# Designing a minibinder against a DUF1836 protein

The surface our binder covers is made of helices and adjoining loops on a DUF1836 domain-containing protein from Eubacteriales. It presents aromatic and aliphatic side chains alongside polar ones and exposed backbone.

Target sequence: MGSSKVSMHEDILQFHCPRFEELPDLDLYMDQVLQVLDTHLYLFIEPGETRVMTKTMINNYVKHGIIYAPVKKKYTRYHLAYLIVVSFLKKVYSMQEISSLLQFQMISYPFERAYNYFCDELEQCLQATFTNQPISHHPATDEDLFAVHLIQHAIQSTVDKIYVQKSMDEVTRRILEKKESSS

Starting binder, 66 residues: MHYWRDRLARELFAIFEEAERRYGGGDRDAEAEFLAERLTLEERQLAAFARSDNPVFREFRRAYAR

Predicted starting complex, target first:
Amino acid sequence: MGSSKVSMHEDILQFHCPRFEELPDLDLYMDQVLQVLDTHLYLFIEPGETRVMTKTMINNYVKHGIIYAPVKKKYTRYHLAYLIVVSFLKKVYSMQEISSLLQFQMISYPFERAYNYFCDELEQCLQATFTNQPISHHPATDEDLFAVHLIQHAIQSTVDKIYVQKSMDEVTRRILEKKESSS
Amino acid sequence: MHYWRDRLARELFAIFEEAERRYGGGDRDAEAEFLAERLTLEERQLAAFARSDNPVFREFRRAYAR
């Protein structure tokens, strides 16, 4: 009986991380920012939470210099891109670690290029991990190989955590099967 | 002579220092407007990192100060 289900988490396998040019190119108020994040990232809401990110979190990121401050309470597509990246990395990394990673990438590459590479690698990593296939990394051009490998590892660790979290219903089901079998 | 993308590094850091001089007492809305009038979006992000107490940015700044 070698017929395993491959389509578990079809929604994850079809996840599209919006590239920089796909993000709204107009200024947004906080509630609109939160709505955009919810729309794109609802699959990755933490267990027990109702949103990917809260107003309090975003205000805290501004306060600690993780992202630049809005002007007249309006946020830009750069804020959206940063917040998308932070929404994933925060699953594993501390605010200080995220700050260091973002600063290093910004020093190494123009932000739009780094962000789109993050999206490319995240999608491939999700697809490979949720199908138990090895990842084939996207090529990086004109690269500091250390910076590229660093973000690849940061993405992989985050995706591995998502895999475990998304598997909890199956874990519960299998525990119940084993208990019934041993009775 | 050191550059951050399209701007001499000394010019960029002088803007950061003036923002701190004018607004280091906590008027963040006025600071944000001041920076937006003078900086690109990427440079505004760099200004945010300059405000953070992060060793990566301190080493970056030291390299440009030399």
């Amino acid at each position: 009986m070698g017929s395993s289900k491959v389509s578990m988490h079809e929604d994850i396998l079809q996840f599209h991380c919006p590239r920089f040019e796909e993000l709204p190119d107009l200024d947004l108020y906080m509630d609109q920012v939160l709505q955009v994040l919810d729309t794109h990232l609802y699959l990755f809401i933490e267990p027990g939470e109702t949103r990917v990110m809260t107003k309090t979190m975003i205000n805290n990121y501004v306060k600690h210099g993780i992202i630049y401050a809005p002007v007249k309470k309006k946020y830009t597509r750069y804020h959206l891109a940063y917040l998308i990246v932070v929404s994933f990395l925060k699953k594993v990394y501390s605010m200080q670690e995220i700050s260091s990673l973002l600063q290093f990438q910004m020093i190494s590459y123009p932000f739009e290029r780094a962000y789109n590479y993050f999206c490319d690698e995240l999608e491939q990593c999700l697809q490979a991990t949720f199908t138990n296939q090895p990842i084939s990394h996207h090529p990086a051009t004109d690269e500091d190989l250390f910076a590229v490998h660093l973000i690849q590892h940061a993405i992989q660790s985050t995706v591995d955590k998502i895999y475990v979290q998304k598997s909890m219903d199956e874990v519960t089901r299998r525990i119940l099967e084993k208990k019934e079998s041993s009775s | 002579m050191h550059y951050w993308r399209d701007r001499l590094a000394r010019e960029l850091f002088a803007i950061f220092e003036e923002a701190e001089r004018r607004y280091g007492g906590g008027d963040r809305d006025a600071e944000a407007e001041f920076l937006a009038e003078r900086l690109t979006l990427e440079e505004r992000q760099l200004a945010a990192f300059a405000r953070s107490d992060n060793p990566v940015f301190r080493e970056f700044r030291r390299a440009y100060a030399r």

All structures and binding changes here are computational predictions, with nothing measured. Mutations always belong to the binder, and each mutant is built from and compared with the incumbent, the best design so far.

## 1. A9V, D29E, L41P and A63R

This combination is predicted to be advantageous and becomes the incumbent. Only position 41, in binder helix 3, steadily contacts the target, where proline meets Tyr68 and Tyr78 as leucine did. Elsewhere, binder Tyr3 gains contact with target Tyr109 and Pro110, and binder Trp4 hydrogen-bonds to the target's Met106 backbone. No single mutation can take the credit.

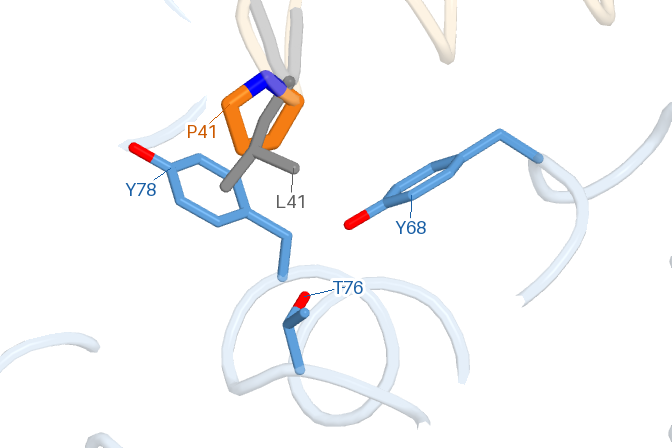
L41P beside target Tyr68, Thr76 and Tyr78, with the old side chain gray, the new one orange and target residues blue. Here and below, any dashes link polar atoms that lie close in one sampled model; the description keeps to bonds found in a majority of the models.

## 2. Y3Q and F57R

Predicted binding is much weaker. In the binder's N-terminal loop, Gln3 gives up tyrosine's contacts with target Tyr109 and Pro110. In helix 4, Arg57 loses the hydrogen bond from the Phe57 backbone to target Gln103, and binder Ser52 also releases Gln103. Either mutation could be responsible.

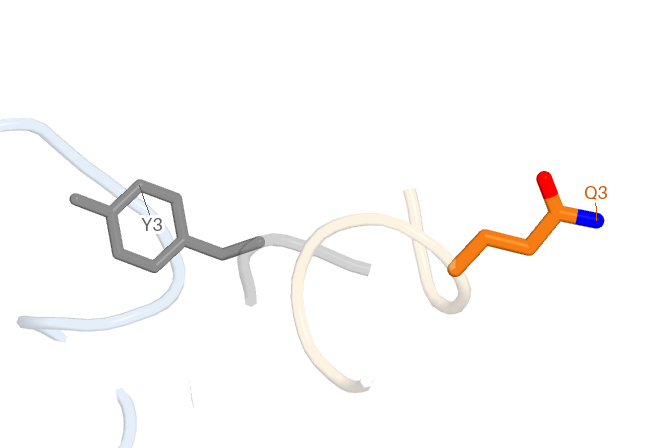
Y3Q, with the old binder laid onto the new pose and no target residue near enough to draw.

## 3. L8P

L8P is predicted to boost binding, making this the new incumbent. Neither residue at this loop position has a steady target contact. However, binder Arg5 now hydrogen-bonds to the backbone of target Met106 and Tyr109, while Tyr3 disengages and Trp4 trades its hydrogen bond for nonpolar contact with Met106. Proline restricts backbone rotation, so it may hold the loop in a shape that suits Arg5.

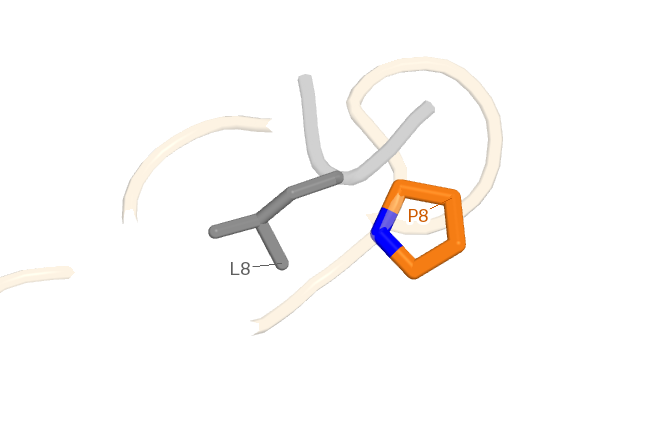
L8P, with no target residue close enough to show.

## 4. R5F

On its own, R5F underperforms in silico. Binder Phe5 rests against target Met106 but cannot donate arginine's hydrogen bonds to the Met106 and Tyr109 backbone. Nonpolar contact appears to be a poor substitute for satisfying those polar groups.

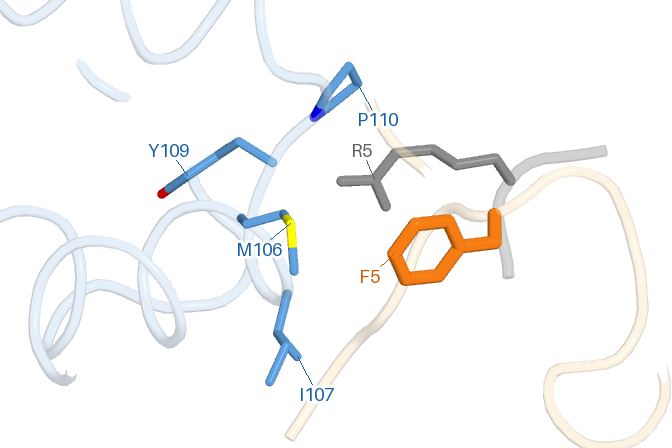
R5F near target Met106, Ile107, Tyr109 and Pro110.

## 5. W4V and L46W

The pair is predicted to be damaging. Binder Val4 loses tryptophan's contact with target Met106. In helix 3, where Leu46 only grazed Met106, Trp46 reaches both that residue and Ile107. The added contact evidently fails to compensate, and the hydrogen bond from binder Ser52 to target Gln103 also disappears.

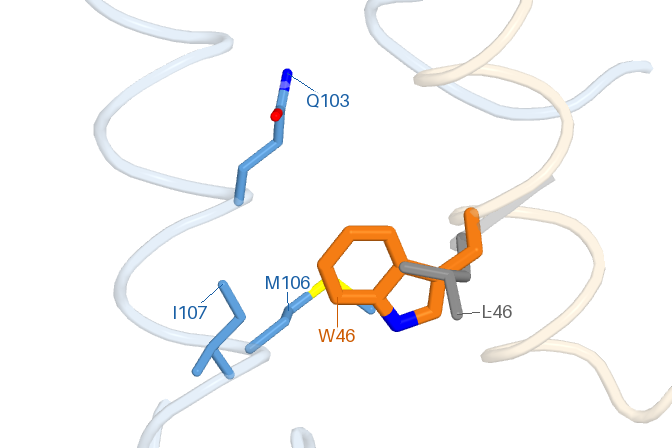
L46W near target Gln103, Met106 and Ile107.

## 6. F49Y and F57S

These mutations are predicted to diminish binding. Binder Tyr49 retains phenylalanine's contacts with target Leu102, Gln103 and Met106, and Ser57 hydrogen-bonds to Gln103. The losses lie in the intervening binder loop, where Ser52 releases Gln103 and Asn54 loses its Ser100 hydrogen bond and Gln103 contact. Either mutation may have displaced this loop.

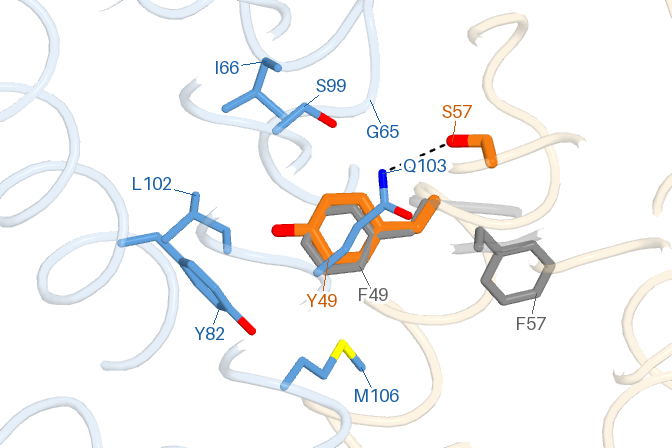
F49Y and F57S with target Gly65, Ile66, Tyr82, Ser99, Leu102, Gln103 and Met106.

## 7. W4H, E42L, V56I and R63K

The mutant underperforms badly in silico. Binder Leu42 lacks glutamate's hydrogen bond to the target's Phe111 backbone, His4 leaves Met106, and Arg5 loses its backbone partners. Binder Ile56 keeps target Ser100 but loses Gln103 and Phe104, while position 63 stays out of contact. Several sites suffer together, so we cannot apportion the cost.

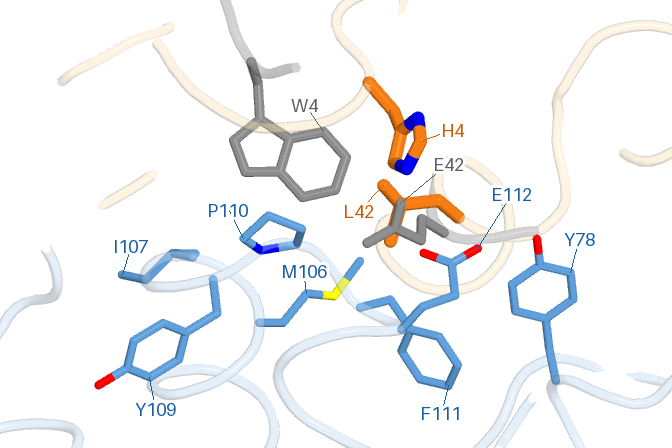
E42L and W4H near target Tyr78, Met106, Ile107 and Tyr109 through Glu112.

## 8. R44Q and A65G

This mutant outperforms the incumbent in silico and replaces it. Binder Gln44 still lies against target Tyr68, though without arginine's hydrogen bond to the Ala69 backbone. Binder position 65 has no steady contact before or after. New contacts join binder Glu33 to target Lys72 and binder Glu42 to target Met106, suggesting a small adjustment in fit, but they do not clearly explain the gain.

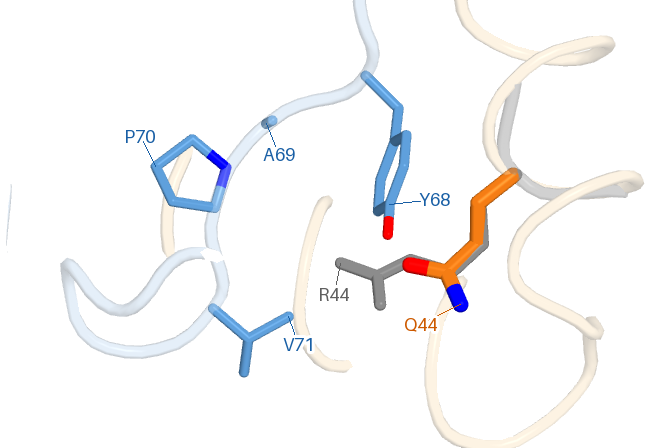
R44Q beside target Tyr68, Ala69, Pro70 and Val71.

## 9. R5Y and F57Y

Together these are predicted to be severely damaging. Binder Tyr5 only brushes target Met106, forfeiting arginine's backbone hydrogen bonds and Pro110 contact. Binder Tyr57 keeps its backbone bond to target Gln103, but Ser52 loses its own. The result agrees with R5F, although F57Y may add to the cost.

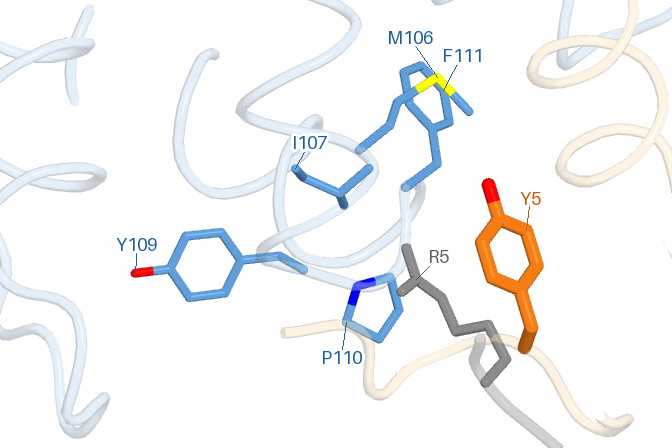
R5Y near target Met106, Ile107, Tyr109, Pro110 and Phe111.

## 10. E29D, A48T, R51K and F57L

Here predicted binding is weaker. Binder Thr48 meets target Gly65 and Tyr68 as alanine did, Asp29 loses a marginal contact with Lys73, and position 51 remains unengaged. Binder Leu57 and Ser52 no longer bond to target Gln103, nor Asn54 to Ser100. Phe57 may help support this polar network, though its role is not isolated.

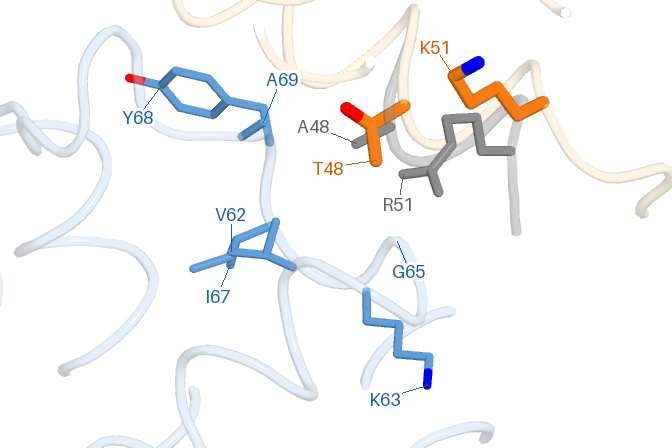
A48T and R51K near target Val62, Lys63, Gly65, Ile67, Tyr68 and Ala69.

## 11. R5Y, E29D, E42R and P55I

The set is predicted to diminish binding. Binder Arg42 forms a salt bridge with target Glu112 but loses glutamate's hydrogen bond to the Phe111 backbone. Binder Tyr5 again lacks arginine's bonds, while Asp29 and Ile55 shed faint contacts with target Lys73 and Gln96. An attractive charge pair need not outweigh accompanying losses.

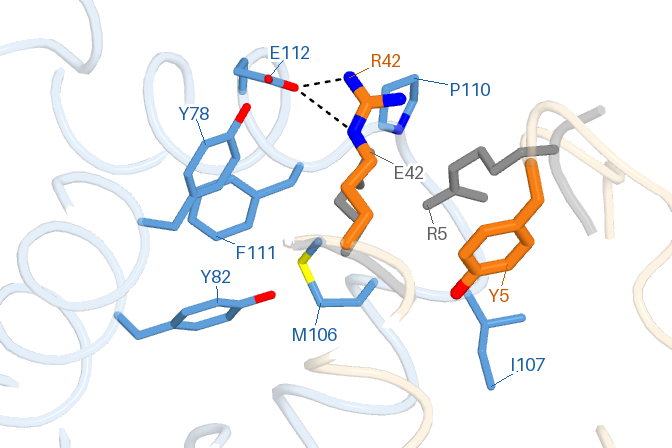
E42R and R5Y with target Tyr78, Tyr82, Met106, Ile107, Pro110, Phe111 and Glu112.

## 12. F13I, P41D, Q44L and Q45L

Predicted binding falls sharply. Binder Gln45 hydrogen-bonded to the backbone of target Ile66 and Tyr68, which leucine's side chain cannot do. Leu45 gains target Phe111 but loses Ile67 and Tyr82. Binder Asp41 and Leu44 keep their target partners, Tyr78 and Tyr68, and position 13 has none. Losing the amide at position 45 is the likeliest explanation.

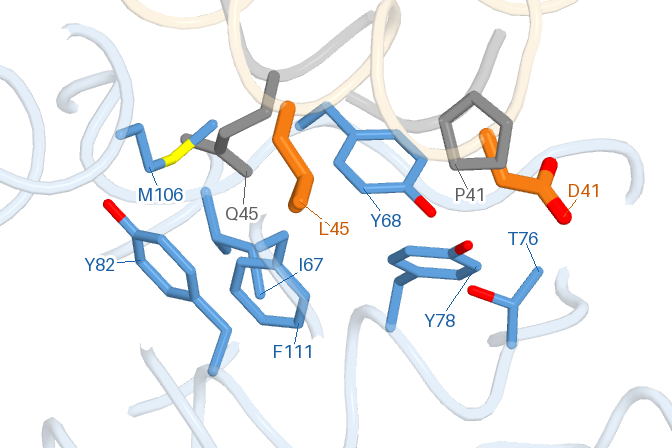
Q45L and P41D among target Ile67, Tyr68, Thr76, Tyr78, Tyr82, Met106 and Phe111.

## 13. R28H, P41I, Q45S and A48L

These changes are predicted to be highly damaging. Binder Ser45 retains only target Met106 and is probably too short to reach glutamine's backbone partners. Binder Ile41 adds contact with target Tyr68, Leu48 adds Ile67, and His28 skims Val62, Lys63 and Ala69. These peripheral additions apparently cannot replace the central interactions.

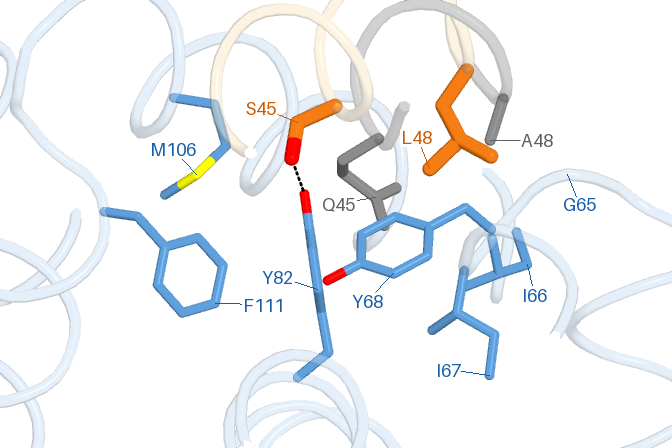
Q45S and A48L with target Gly65 through Tyr68, Tyr82, Met106 and Phe111.

## 14. E42R and Q44Y

In silico, the pair underperforms by a wide margin. Binder Tyr44 keeps target Tyr68 and adds a hydrogen bond to the Ala69 backbone. Binder Arg42 abandons target Phe111 and bonds to the Met106 backbone, while Arg5 loses its hold on Met106, Tyr109 and Pro110. The two arginines may compete for this site in this mutant.

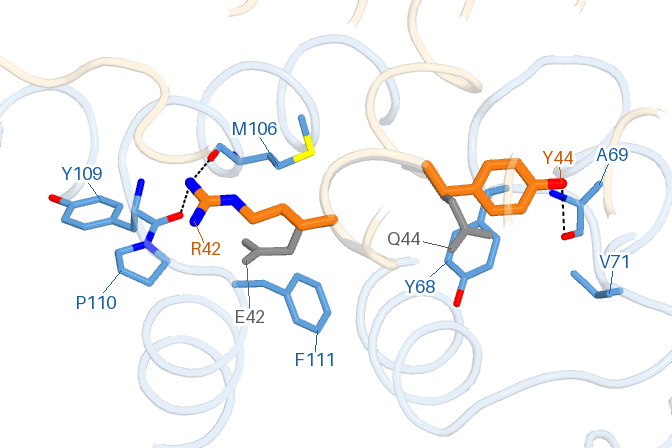
E42R and Q44Y with target Tyr68, Ala69, Val71, Met106, Tyr109, Pro110 and Phe111.

## 15. R51E and P55N

Predicted binding is weaker with this pair. Neither new residue steadily contacts the target, and binder Pro55 had only brushed target Gln96. The nearby bond from binder Ser52 to target Gln103 is lost. Altered charge or greater flexibility could unsettle the loop, but the contacts leave the cause unclear.

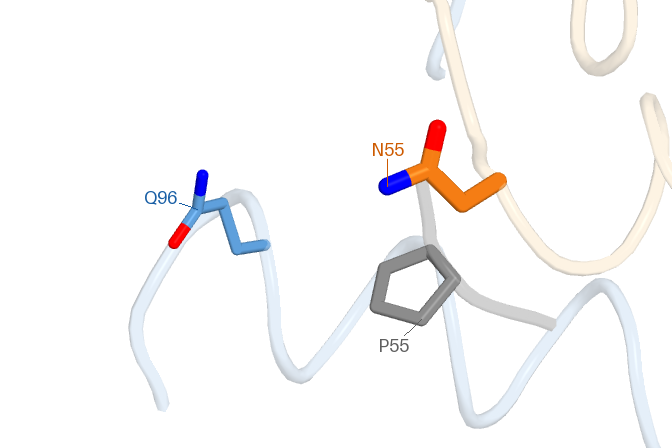
P55N near target Gln96.

## 16. Q45N, A48S, S52P and V56N

This mutant is predicted to diminish binding greatly. Binder Asn45 bonds to target Tyr82 and the Tyr68 backbone but misses Ile66 and Ile67, and Pro52 cannot reproduce serine's bond to Gln103. Binder Ser48 gains a hydrogen bond to target Gly65 while losing Tyr68, and Asn56 gains bonds to Ser100 and Gln103. New hydrogen bonds may yield little when they merely replace bonds to water.

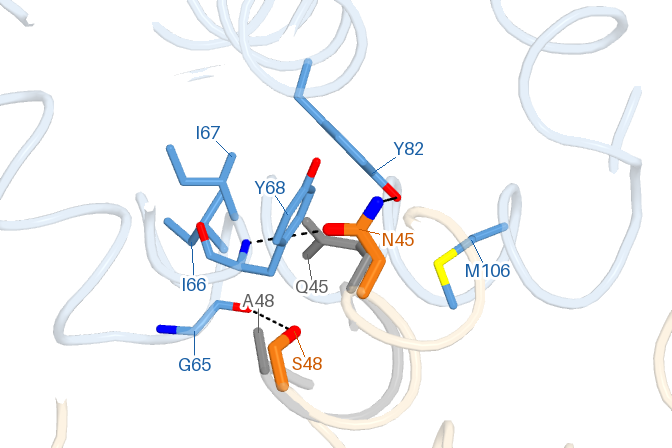
Q45N and A48S with target Gly65 through Tyr68, Tyr82 and Met106.

## 17. F49L and V56T

Predicted binding is far weaker. Binder Leu49 loses phenylalanine's contacts with target Leu102 and Met106, and binder Thr56 loses valine's with Ser100 and Phe104. Each keeps only target Gln103. The smaller or more polar side chains probably cover this nonpolar surface less well.

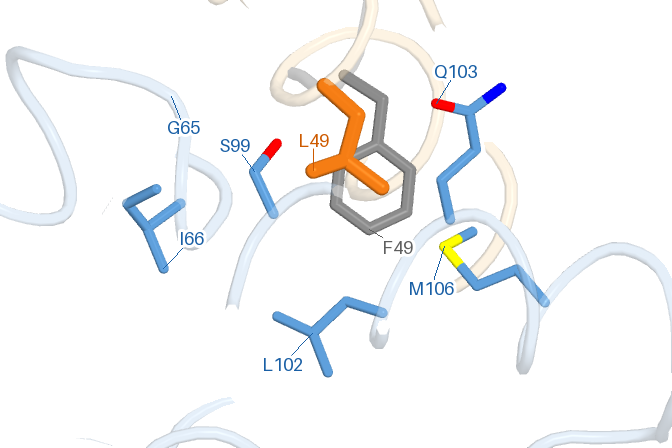
F49L near target Gly65, Ile66, Ser99, Leu102, Gln103 and Met106.

## The final design

Mutant 8 is the overall best, carrying L8P, A9V, D29E, L41P, R44Q, A63R and A65G. Its predicted binding is much stronger than the starting design's, and its interface is modelled with confidence.

Final sequence: MHYWRDRPVRELFAIFEEAERRYGGGDREAEAEFLAERLTPEEQQLAAFARSDNPVFREFRRRYGR

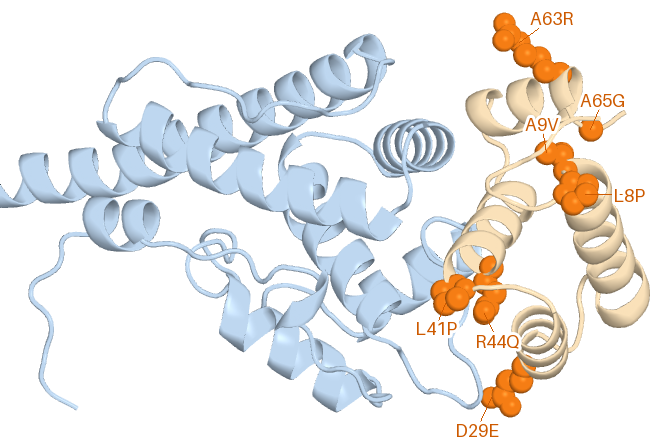
The final complex, with the target pale blue, the binder pale orange and side chains that differ from the start as orange spheres.

## What this target wants

The predictions favor polar side chains that reach the target's exposed backbone: binder Gln45 for Ile66 and Tyr68, Arg5 for Met106 and Tyr109, and Glu42 for Phe111. They also favor nonpolar cover, with binder Phe49 over target Leu102 and Met106, Trp4 against Met106, and Val56 against Phe104. Binder Ser52, Asn54 and the Phe57 backbone supply hydrogen bonds around target Ser100 and Gln103.

Gains come with changes around that core, including proline at binder position 8 and, in combinations, Pro41 and Gln44. Only L8P and R5F are tested alone, so other preferences are less certain.

The predictions argue against aromatic replacements for binder Arg5, shorter or nonpolar replacements for Gln45, leucine or arginine at 42, and changes that disturb Phe49, Phe57 or the loop between them. Extra contacts elsewhere do not appear to repay the loss of these interactions.